User: The target is Nucleoid-associated protein Amet_4780, and the binder is a nanobody; each chain is numbered from 1 in the order shown.
Target sequence: MAKKGFPGMGGAPNMNNMMKQVQKMQKDMEKTQAALEEKEVEASAGGGAITVKVSGKKEVISIEIKPEVVDPEDVEMLQDLIMAAVNEAMRGAEEMVSKEMGKVTGGMNIPGLF
Starting design: QVQLQESGGGLVQAGGSLRLSCAASGSFFGPYEMGWYRQAPGKQREFVAISIGSKGHEAGSVKGRFTISRDNAKNTVYLQMNSLEPEDTAVYYCNVEYRSINYWGQGTQVTVSA

A model of the two together, with the target as the first chain:
């Protein structure tokens, strides 16, 4: 520091650094979101009889169904199992995105960003 | 952690009835499934019944004879087994699936004599 006693002038460098930090956070959020959209989350239901994979963009990638839960006389059981596995996979994907985005934002809640 | 305690097994004559119960210990923050599976000596474990939310479903081989029910206040699932046959002889396992993690009880022996 070549000189002391410049009250008020310190605000300009601090404002520039704050704007750079905000811009970096926005860029980091965009990069993190894009990377998370490529990731997969797996969930299951029925003792593992149904397995569902979804992406970070909440797109269903695959559904695996074991024959033991396929009963033509109880289609509602299969429907309920699929719904349970899909809903758990969607919850897991939302949780993954929220957790990773929380690291970037320092824990700030940003409604609708998930 | 989820821990499971089964009870209600035993020896019964063909045509008789038993009621199994399984209490789960743990804190559940969202949907979880409870079910019953069985394994006879030298065979693979097979699905018997599952409780999904407020709905119960029974495997085709036991439909009409077995009924699953659940007391959410006690985190307890029941299996009412009527018209028991020697082919129902097996170790019966309680299962909880919560956030795609399967928890299993120690099992309770059911033996149906001719």
């Amino acid at each position: 520091m070549a000189k002391k006693g410049f009250p008020g002038m310190g605000g300009a460098p601090n404002m520039n650094n704050m704007m750079k930090q905000v811009q970096k956070m926005q860029k980091d959020m965009e990069k993190t979101q894009a990377a998370l959209e490529e990731k997969e989350v797996e969930a299951s239901a029925g003792g593992g009889a149904i397995t569902v994979k979804v992406s970070g963009k909440k797109e269903v990638i695959s559904i695996e169904i074991k024959p033991e839960v396929v009963d033509p006389e109880d289609v509602e059981m299969l429907q309920d199992l699929i719904m349970a596995a899909v809903n758990e996979a969607m919850r897991g994907a939302e949780e993954m995105v929220s957790k990773e985005m929380g690291k970037v934002t320092g824990g700030m809640n940003i409604p609708g960003l998930f | 952690q989820v821990q499971l305690q089964e009870s209600g097994g035993g020896l019964v004559q063909a045509g008789g009835s038993l009621r199994l119960s399984c209490a789960a210990s743990g804190s559940f923050f969202g949907p979880y499934e409870m079910g019953w599976y069985r394994q006879a000596p030298g065979k693979q474990r097979e699905f018997v019944a599952i409780s999904i939310g407020s709905k119960g479903h029974e495997a085709g081989s036991v439909k009409g004879r077995f009924t699953i029910s659940r007391d959410n206040a006690k985190n307890t699932v029941y299996l009412q087994m009527n018209s028991l046959e020697p082919e129902d002889t097996a170790v019966y396992y309680c299962n909880v699936e919560y956030r795609s993690i399967n928890y299993w009880g120690q099992g309770t022996q059911v033996t149906v004599s001719a």
All structures and outcomes discussed here come from a structural model, so they are likely but unverified predictions, not measurements. In the first trial, the starting design takes two changes together, I50Y in CDR2 and E97Y in CDR3. Does binding to the target get worse or better?

Model: Worse, most likely. In the starting design, Glu97 hydrogen-bonds to the target's Ser44 and to the backbone of Ala45, Gly46 and Gly47, and it packs against Ser44 and Ala45. Tyr97 keeps only the packing on Ser44. Tyr50 rests on the target's Gly46, just as Ile50 did. The lost hydrogen bonds are a plausible reason for the drop, but the trial can't separate the two changes. The starting design remains the best design so far.

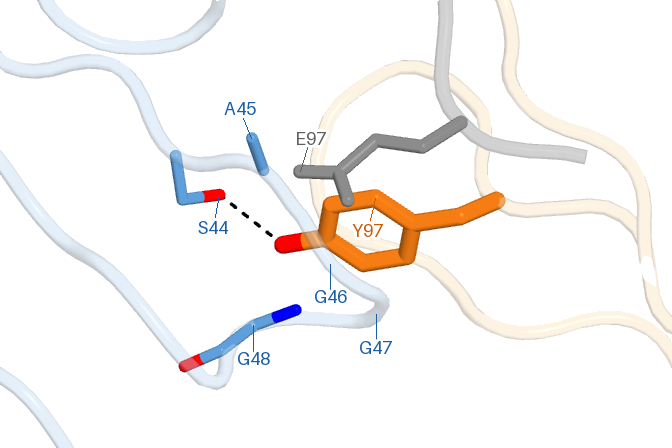
Close-up of E97Y, with the old side chain in gray, the new one in orange and the target's Ser44, Ala45, Gly46, Gly47 and Gly48 in blue. In every panel, a dashed line is a polar contact in that particular model; only those that persist from model to model count as bonds in the text.

User: Now E97Y comes with S100R instead, both in CDR3 of the starting design. Is this pair a gain-of-affinity substitution?

Model: Yes, predicted affinity improves. Ser100 packs on the target's Ala43 and hydrogen-bonds to the backbone of Ser44. Arg100 reaches further: it packs on Ala43, Glu88 and Gly92 and forms salt bridges with Glu88 and Glu95. Tyr97 again gives up most of Glu97's hydrogen bonds, but here its side chain bonds to the backbone of Ser44. A positive side chain between two acidic residues probably helps, though the changes were made together. Both are carried forward in the new best design so far.

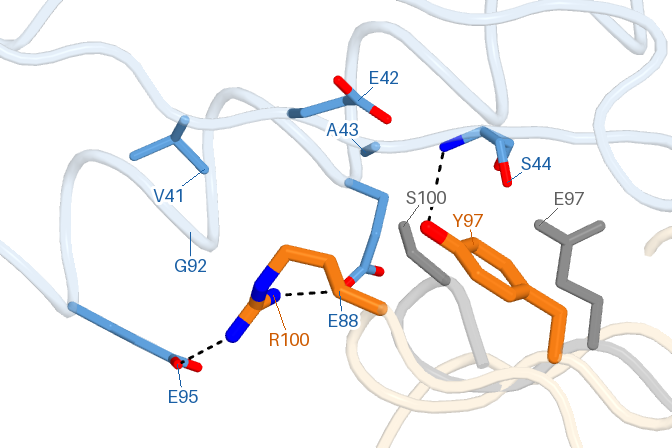
Close-up of S100R and E97Y, with the target's Val41, Glu42, Ala43, Ser44, Glu88, Gly92 and Glu95.

User: Next is N102L, near the end of CDR3. Is this variant worse at binding the target than the best design so far?

Model: No, it is predicted to be better. Asn102 makes only slight contact with the target's Ser44 and Gly47, whereas Leu102 packs firmly on Gly47. Nearby, the backbone of the binder's Phe47 gains a hydrogen bond to Glu68, Ile50 packs on Gly46, and Tyr97 packs on Ala43. A greasy side chain probably suits this glycine surface better than a polar one that finds no hydrogen bond there. N102L joins E97Y and S100R in the best design so far.

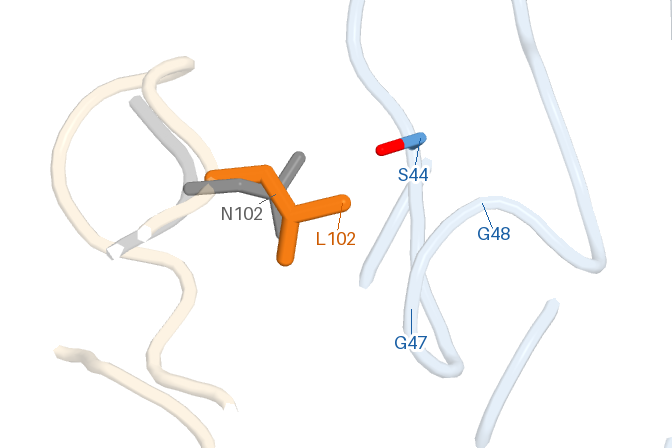
Close-up of N102L, with the target's Ser44, Gly47 and Gly48.

User: At the start of CDR3, N95Q makes a side chain slightly longer while keeping its chemistry. Does binding get worse or better?

Model: Worse, most likely. Asn95 grazes the target's Gly47, and Gln95 does little more, grazing Gly46 and Gly47. The visible losses are elsewhere: Phe47 no longer packs on Glu68 or hydrogen-bonds to it through its backbone, and Ile50 no longer packs on Leu81. The longer side chain may disturb its neighbors, but that is only an inference. The best design so far keeps Asn95.

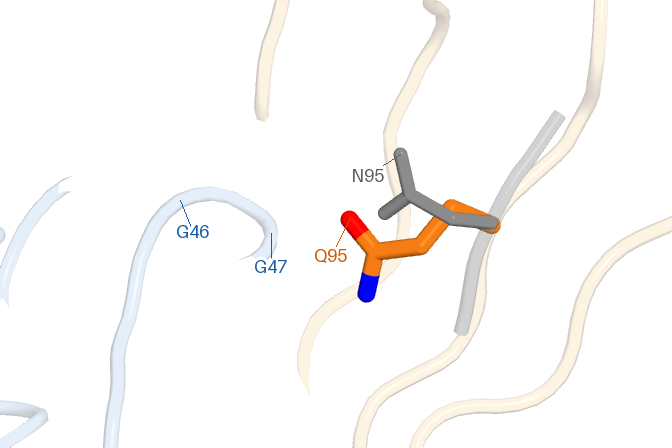
Close-up of N95Q, with the target's Gly46 and Gly47.

User: What about Y97N, which swaps the CDR3 tyrosine for a small polar residue? Is it a gain-of-affinity substitution?

Model: No, predicted affinity is about unchanged. Tyr97 packs on the target's Ala43 and Ser44 and hydrogen-bonds to the backbone of Ser44. Asn97 keeps that bond and adds one to Ser44's side chain, but loses the packing. Pro31 also stops packing on Arg91, and Ile52 on Asp80. The extra hydrogen bond may roughly pay for the lost contact. Tyr97 stays in the best design so far.

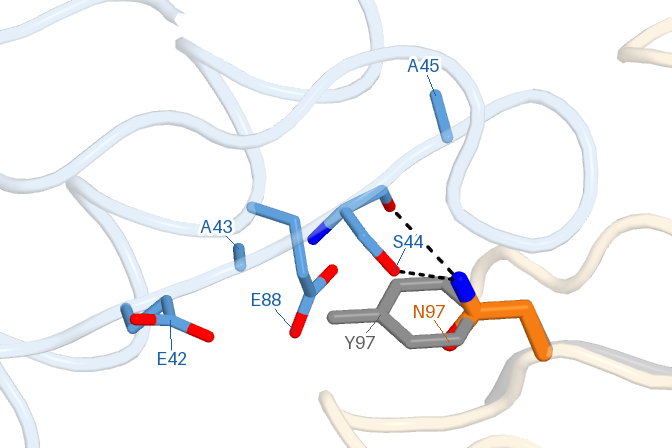
Close-up of Y97N, with the target's Glu42, Ala43, Ser44, Ala45 and Glu88.

User: The next trial pairs I50V in CDR2 with R99F in CDR3. Is the variant worse than the best design so far?

Model: No, the model rates it about equivalent. Ile50 packs on the target's Gly46 and Leu81; the shorter Val50 keeps only Gly46. Arg99 has a salt bridge with Glu95, while Phe99 just skims Glu88 and Glu95. Losing that salt bridge might be expected to cost something, but Arg100 also pairs with Glu95, which may cushion the loss. Neither change is carried forward.

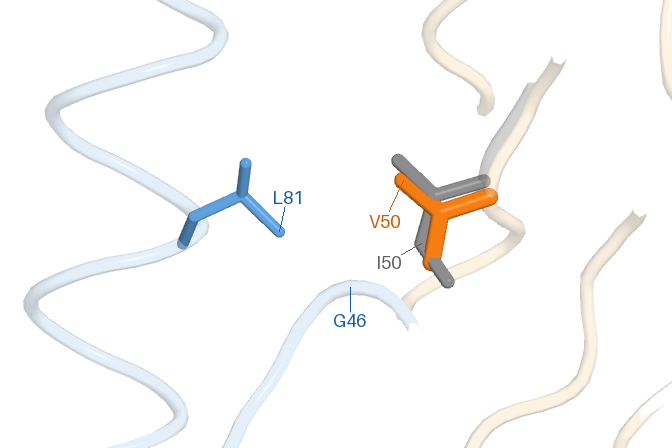
Close-up of I50V, with the target's Gly46 and Leu81.

User: Two CDR3 changes come next, R100N and L102T. Does binding get worse or better?

Model: Far worse, most likely. Arg100 packs on the target's Ala43, Glu88 and Gly92 and bridges Glu88 and Glu95. Asn100 packs only on Ala43 and hydrogen-bonds to the backbone of Glu42. Leu102 packs on Gly47, but Thr102 holds no lasting contact with the target. Losing the positive charge beside two acids is a likely part of the cost, though the trial doesn't divide the blame. The best design so far is unchanged.

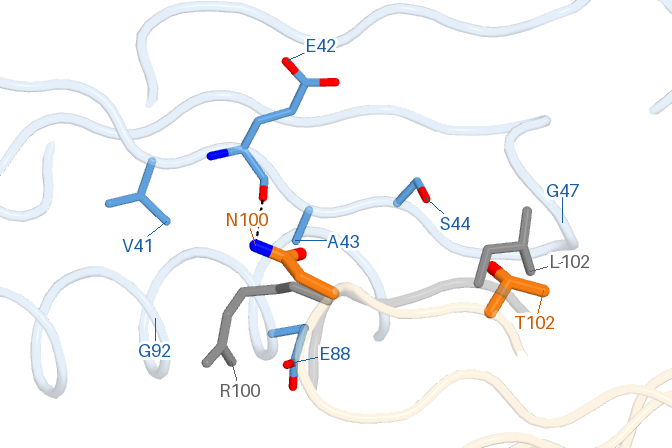
Close-up of R100N and L102T, with the target's Val41, Glu42, Ala43, Ser44, Gly47, Glu88 and Gly92.

User: Then H57Y in CDR2 is combined with R100S in CDR3. Is this a gain-of-affinity pair?

Model: No, it is predicted to reduce affinity greatly. His57 packs on the target's Glu76, Met77 and Asp80 and hydrogen-bonds to Asp80, while Arg100 makes the two salt bridges with Glu88 and Glu95. The model can't place this variant reliably on the target, so there are no new contacts to read. Serine is uncharged and can't replace those salt bridges, which may explain much of the fall, but H57Y can't be cleared on this evidence. Both changes are dropped.

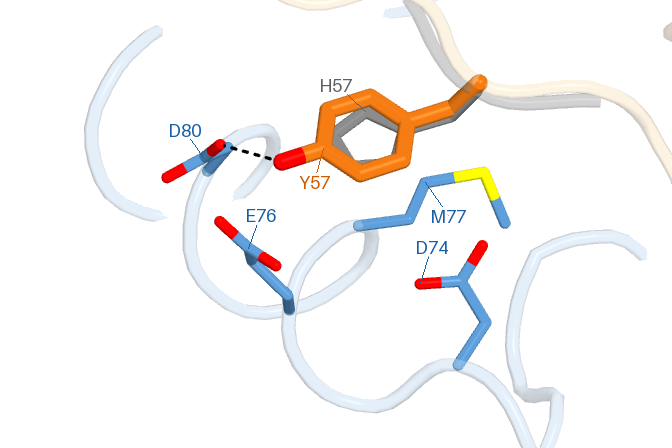
Close-up of H57Y, with the target's Asp74, Glu76, Met77 and Asp80.

User: E33R in CDR1 is tried together with R99G in CDR3. Is this variant worse at binding the target than the best design so far?

Model: Yes, it is predicted to be far worse. Glu33 packs on the target's Ala45, and its side chain hydrogen-bonds to the backbone of Gly46 and Gly47. Arg99 forms a salt bridge with Glu95. With both replaced, the model finds no dependable placement. E33R reverses the charge and adds bulk at a closely held spot, so it is a reasonable suspect, but R99G was changed with it. Glu33 and Arg99 stay.

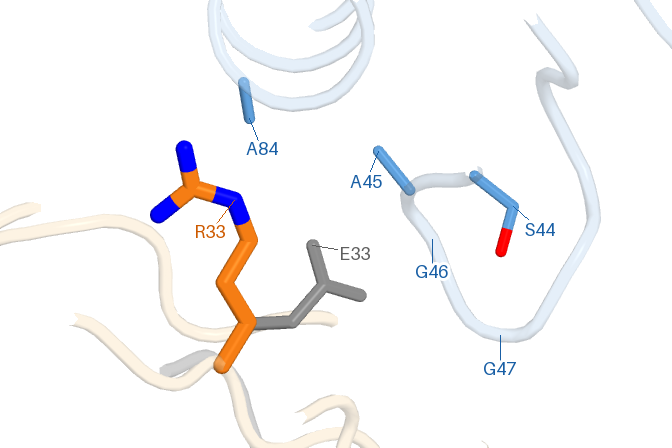
Close-up of E33R, the variant laid onto the earlier design's pose, with the target's Ser44, Ala45, Gly46, Gly47 and Ala84.

User: H57K is made on its own, putting a flexible, positively charged side chain at the CDR2 position near the target's Glu76 and Asp80. Does binding get worse or better?

Model: Far worse, most likely. His57 packs on Glu76, Met77 and Asp80 and hydrogen-bonds to Asp80. For Lys57 the model gives no trustworthy position, so its contacts are unknown. Charge alone doesn't explain this, since lysine should be attracted to the acids. What lysine lacks is histidine's flat ring, and losing that packing surface may matter. His57 is kept.

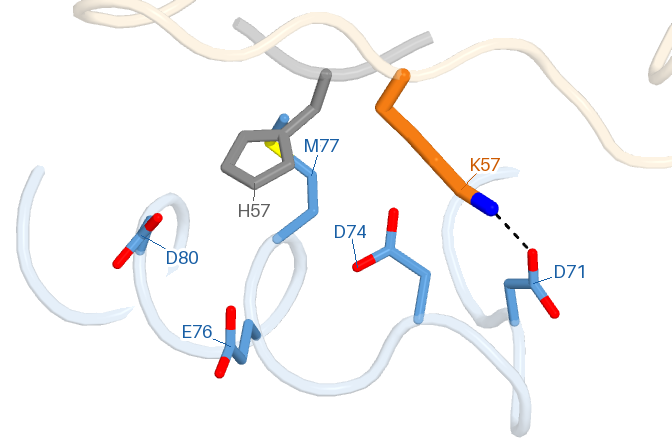
Close-up of H57K, with the target's Asp71, Asp74, Glu76, Met77 and Asp80.

User: Close by in CDR2, K55L trades a charged side chain for a greasy one. Is it a gain-of-affinity substitution?

Model: No, predicted affinity falls sharply. Lys55 forms salt bridges with the target's Glu76 and Asp80. Leucine has no charge to offer either acid, which probably accounts for the loss. The variant's pose on the target is too uncertain to show where Leu55 goes. As a single change, this trial points directly at position 55, and Lys55 remains in the best design so far.

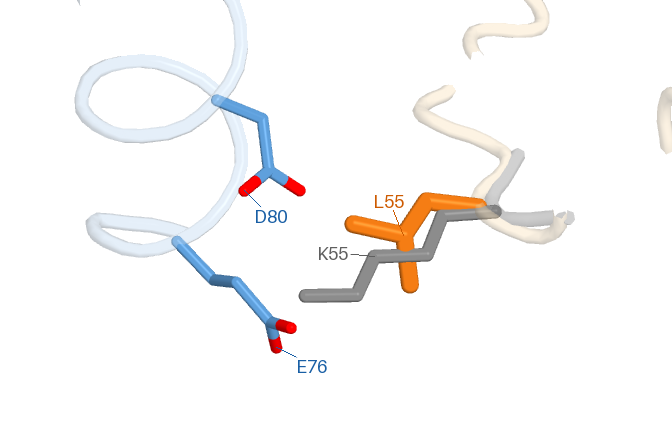
Close-up of K55L, the variant laid onto the earlier design's pose, with the target's Glu76 and Asp80.

User: H57Y now appears alone, without R100S. Is it worse than the best design so far?

Model: No, it is predicted to be about equivalent. Tyr57 keeps His57's packing on the target's Glu76, Met77 and Asp80, keeps the hydrogen bond to Asp80, and adds packing on Asp74. Ile52 loses its packing on Asp80. Tyrosine, like histidine, offers a ring and a polar group, which may be why it is tolerated. This also makes R100S the likelier cause of the earlier pair's fall, unless the two changes interfere with each other. The best design so far keeps His57.

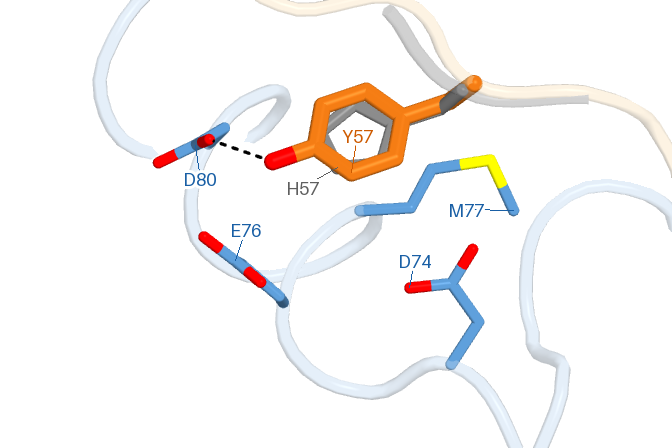
Close-up of H57Y made alone, with the target's Asp74, Glu76, Met77 and Asp80.

User: Two CDR2 changes follow, I52Q and H57L. Does binding get worse or better?

Model: Far worse, most likely. Ile52 packs on the target's Asp80, Leu81 and Ala84, and His57 sits beside it on Glu76, Met77 and Asp80. Gln52 is polar where a greasy side chain had been, and Leu57 can't hydrogen-bond to Asp80. Either could hurt, and the trial doesn't say which matters more. The model also fails to settle on a pose, so no replacement contacts can be described. Neither change is kept.

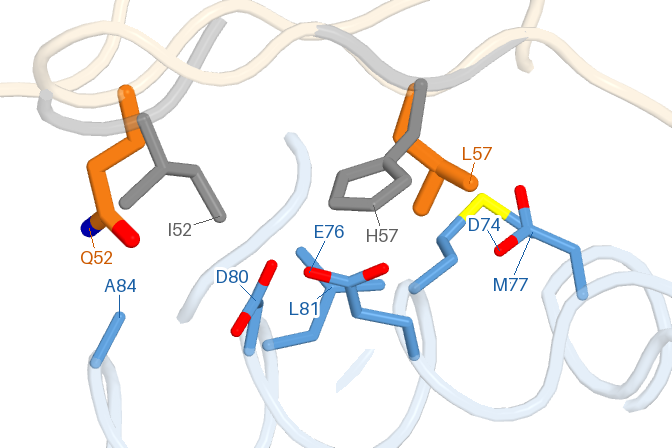
Close-up of I52Q and H57L, the variant laid onto the earlier design's pose, with the target's Asp74, Glu76, Met77, Asp80, Leu81 and Ala84.

User: I52V, a small trim in CDR2, is paired with R100Y in CDR3. Is this a gain-of-affinity pair?

Model: No, affinity is predicted to drop a long way. Val52 is still greasy, only shorter than the Ile52 that packs on the target's Asp80, Leu81 and Ala84. R100Y is the more drastic swap: tyrosine has size but no positive charge for Glu88 and Glu95. That makes it the likelier culprit, though not a proven one, and the variant's binding position is unclear. Ile52 and Arg100 both stay.

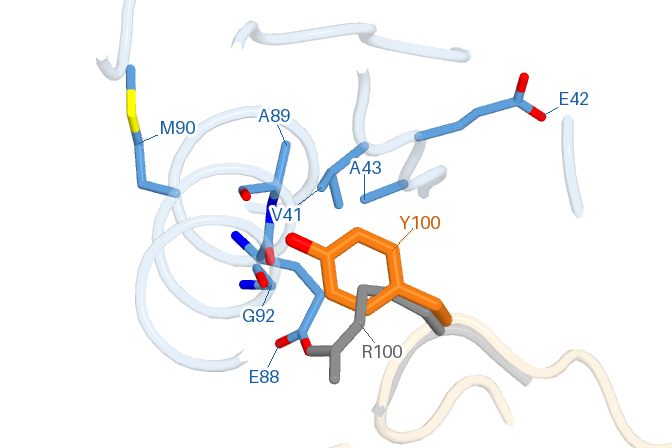
Close-up of R100Y, the variant laid onto the earlier design's pose, with the target's Val41, Glu42, Ala43, Glu88, Ala89, Met90 and Gly92.

User: R100Y returns, this time with H57R in CDR2. Is the variant worse than the best design so far?

Model: Yes, much worse, by prediction. Arg100's salt bridges with the target's Glu88 and Glu95 are again put at risk by an uncharged tyrosine. At position 57, arginine brings positive charge near Asp80 but no aromatic ring, much as lysine did. Both changes may contribute, and with no reliable pose the contacts can't settle it. The best design so far stands.

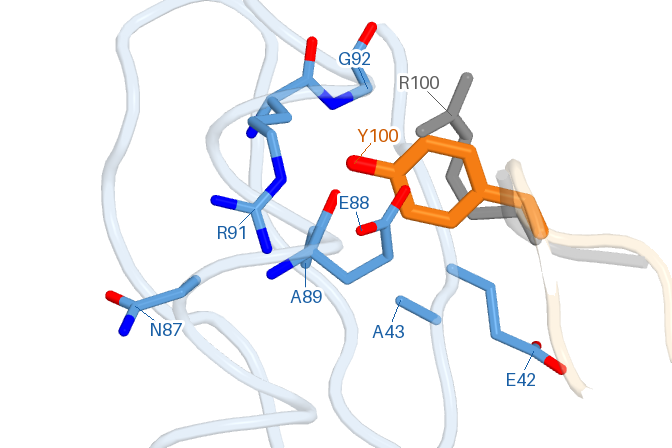
Close-up of R100Y, the variant laid onto the earlier design's pose, with the target's Glu42, Ala43, Asn87, Glu88, Ala89, Arg91 and Gly92.

User: Y97D and R100S are made together in CDR3. Does binding get worse or better?

Model: Far worse, most likely. Here the contacts can be read. Asp97 hydrogen-bonds to the target's Ser44 but loses Tyr97's packing on Ala43 and Ser44. Ser100 packs on Ala43 and hydrogen-bonds to the backbone of Glu42, with both of Arg100's salt bridges gone. The binder's Arg99 now lies against the target's Arg91, a pairing of like charges. The lost salt bridges are the likeliest cause, but Y97D may add to the damage. Neither change is carried forward.

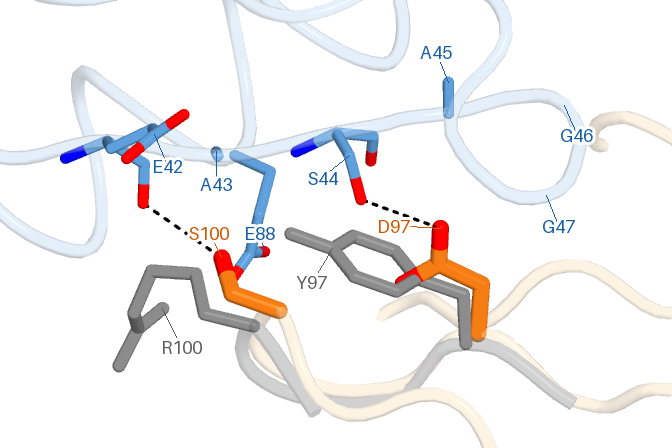
Close-up of R100S and Y97D, with the target's Glu42, Ala43, Ser44, Ala45, Gly46, Gly47 and Glu88.

User: In CDR1, P31Y puts a large aromatic side chain where a proline packs on the target's Arg91. Is it a gain-of-affinity substitution?

Model: No, predicted affinity is about the same. Tyr31 makes only light contact with the target's Ala84, Glu88 and Arg91, so its extra size wins no firm packing. A few packing contacts also disappear elsewhere: Ile50 on Leu81, Ile52 on Ala84 and Tyr97 on Ala43. The position seems tolerant, perhaps because little depends on it. Pro31 stays.

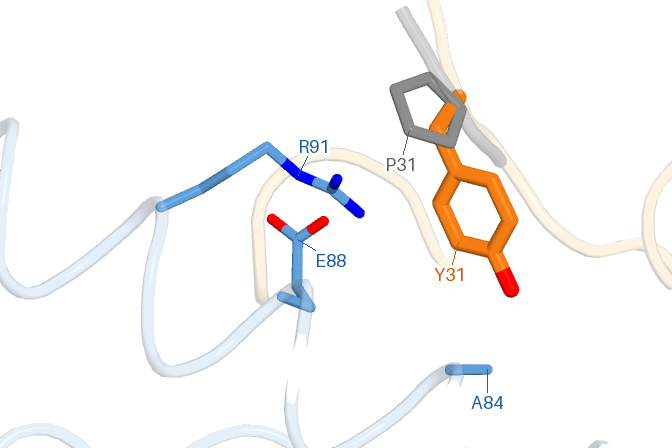
Close-up of P31Y, with the target's Ala84, Glu88 and Arg91.

User: Which design is the best overall, and how does it differ from the start?

Model: It is the starting design with E97Y, S100R and N102L, and it is predicted to bind better than the start.
Final design: QVQLQESGGGLVQAGGSLRLSCAASGSFFGPYEMGWYRQAPGKQREFVAISIGSKGHEAGSVKGRFTISRDNAKNTVYLQMNSLEPEDTAVYYCNVYYRRILYWGQGTQVTVSA

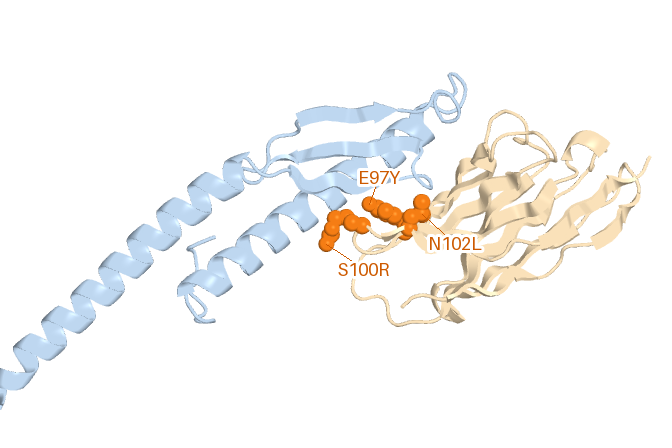
The whole final complex, with the target in pale blue, the binder in pale orange and the side chains that differ from the start as orange spheres.

User: What, then, does this target want from a binder?

Model: The predictions favor positive charge facing the target's acidic helix residues. Lys55 suits Glu76 and Asp80, and losing it alone is costly. Arg100 suits Glu88 and Glu95; every variant replacing it with Asn, Ser or Tyr falls far, though always alongside another change. Lys63 also pairs with Asp74, but was never varied.

Position 57 seems to want a ring that can also hydrogen-bond: His and Tyr do equally well, while Lys alone fails badly, and Arg and Leu fail in pairs. Charge by itself is not enough there. Ile52 supplies greasy packing on Leu81 and Ala84, and is probably best left alone, though it was only tested in pairs.

Around the target's Ala45, Gly46 and Gly47, Glu33 and Tyr37 hydrogen-bond to the backbone. Replacing Glu33 with Arg looks risky, with the caveat that R99G came too; Tyr37 is untested. Leu102 is favored over Asn on Gly47, and Asn95 over the longer Gln.

Other positions look more forgiving. Tyr and Asn are about equal at 97, Pro and Tyr at 31, and I50V with R99F costs little. The main things to avoid are removing the positive charges at 55 and 100, and giving up the ring at 57.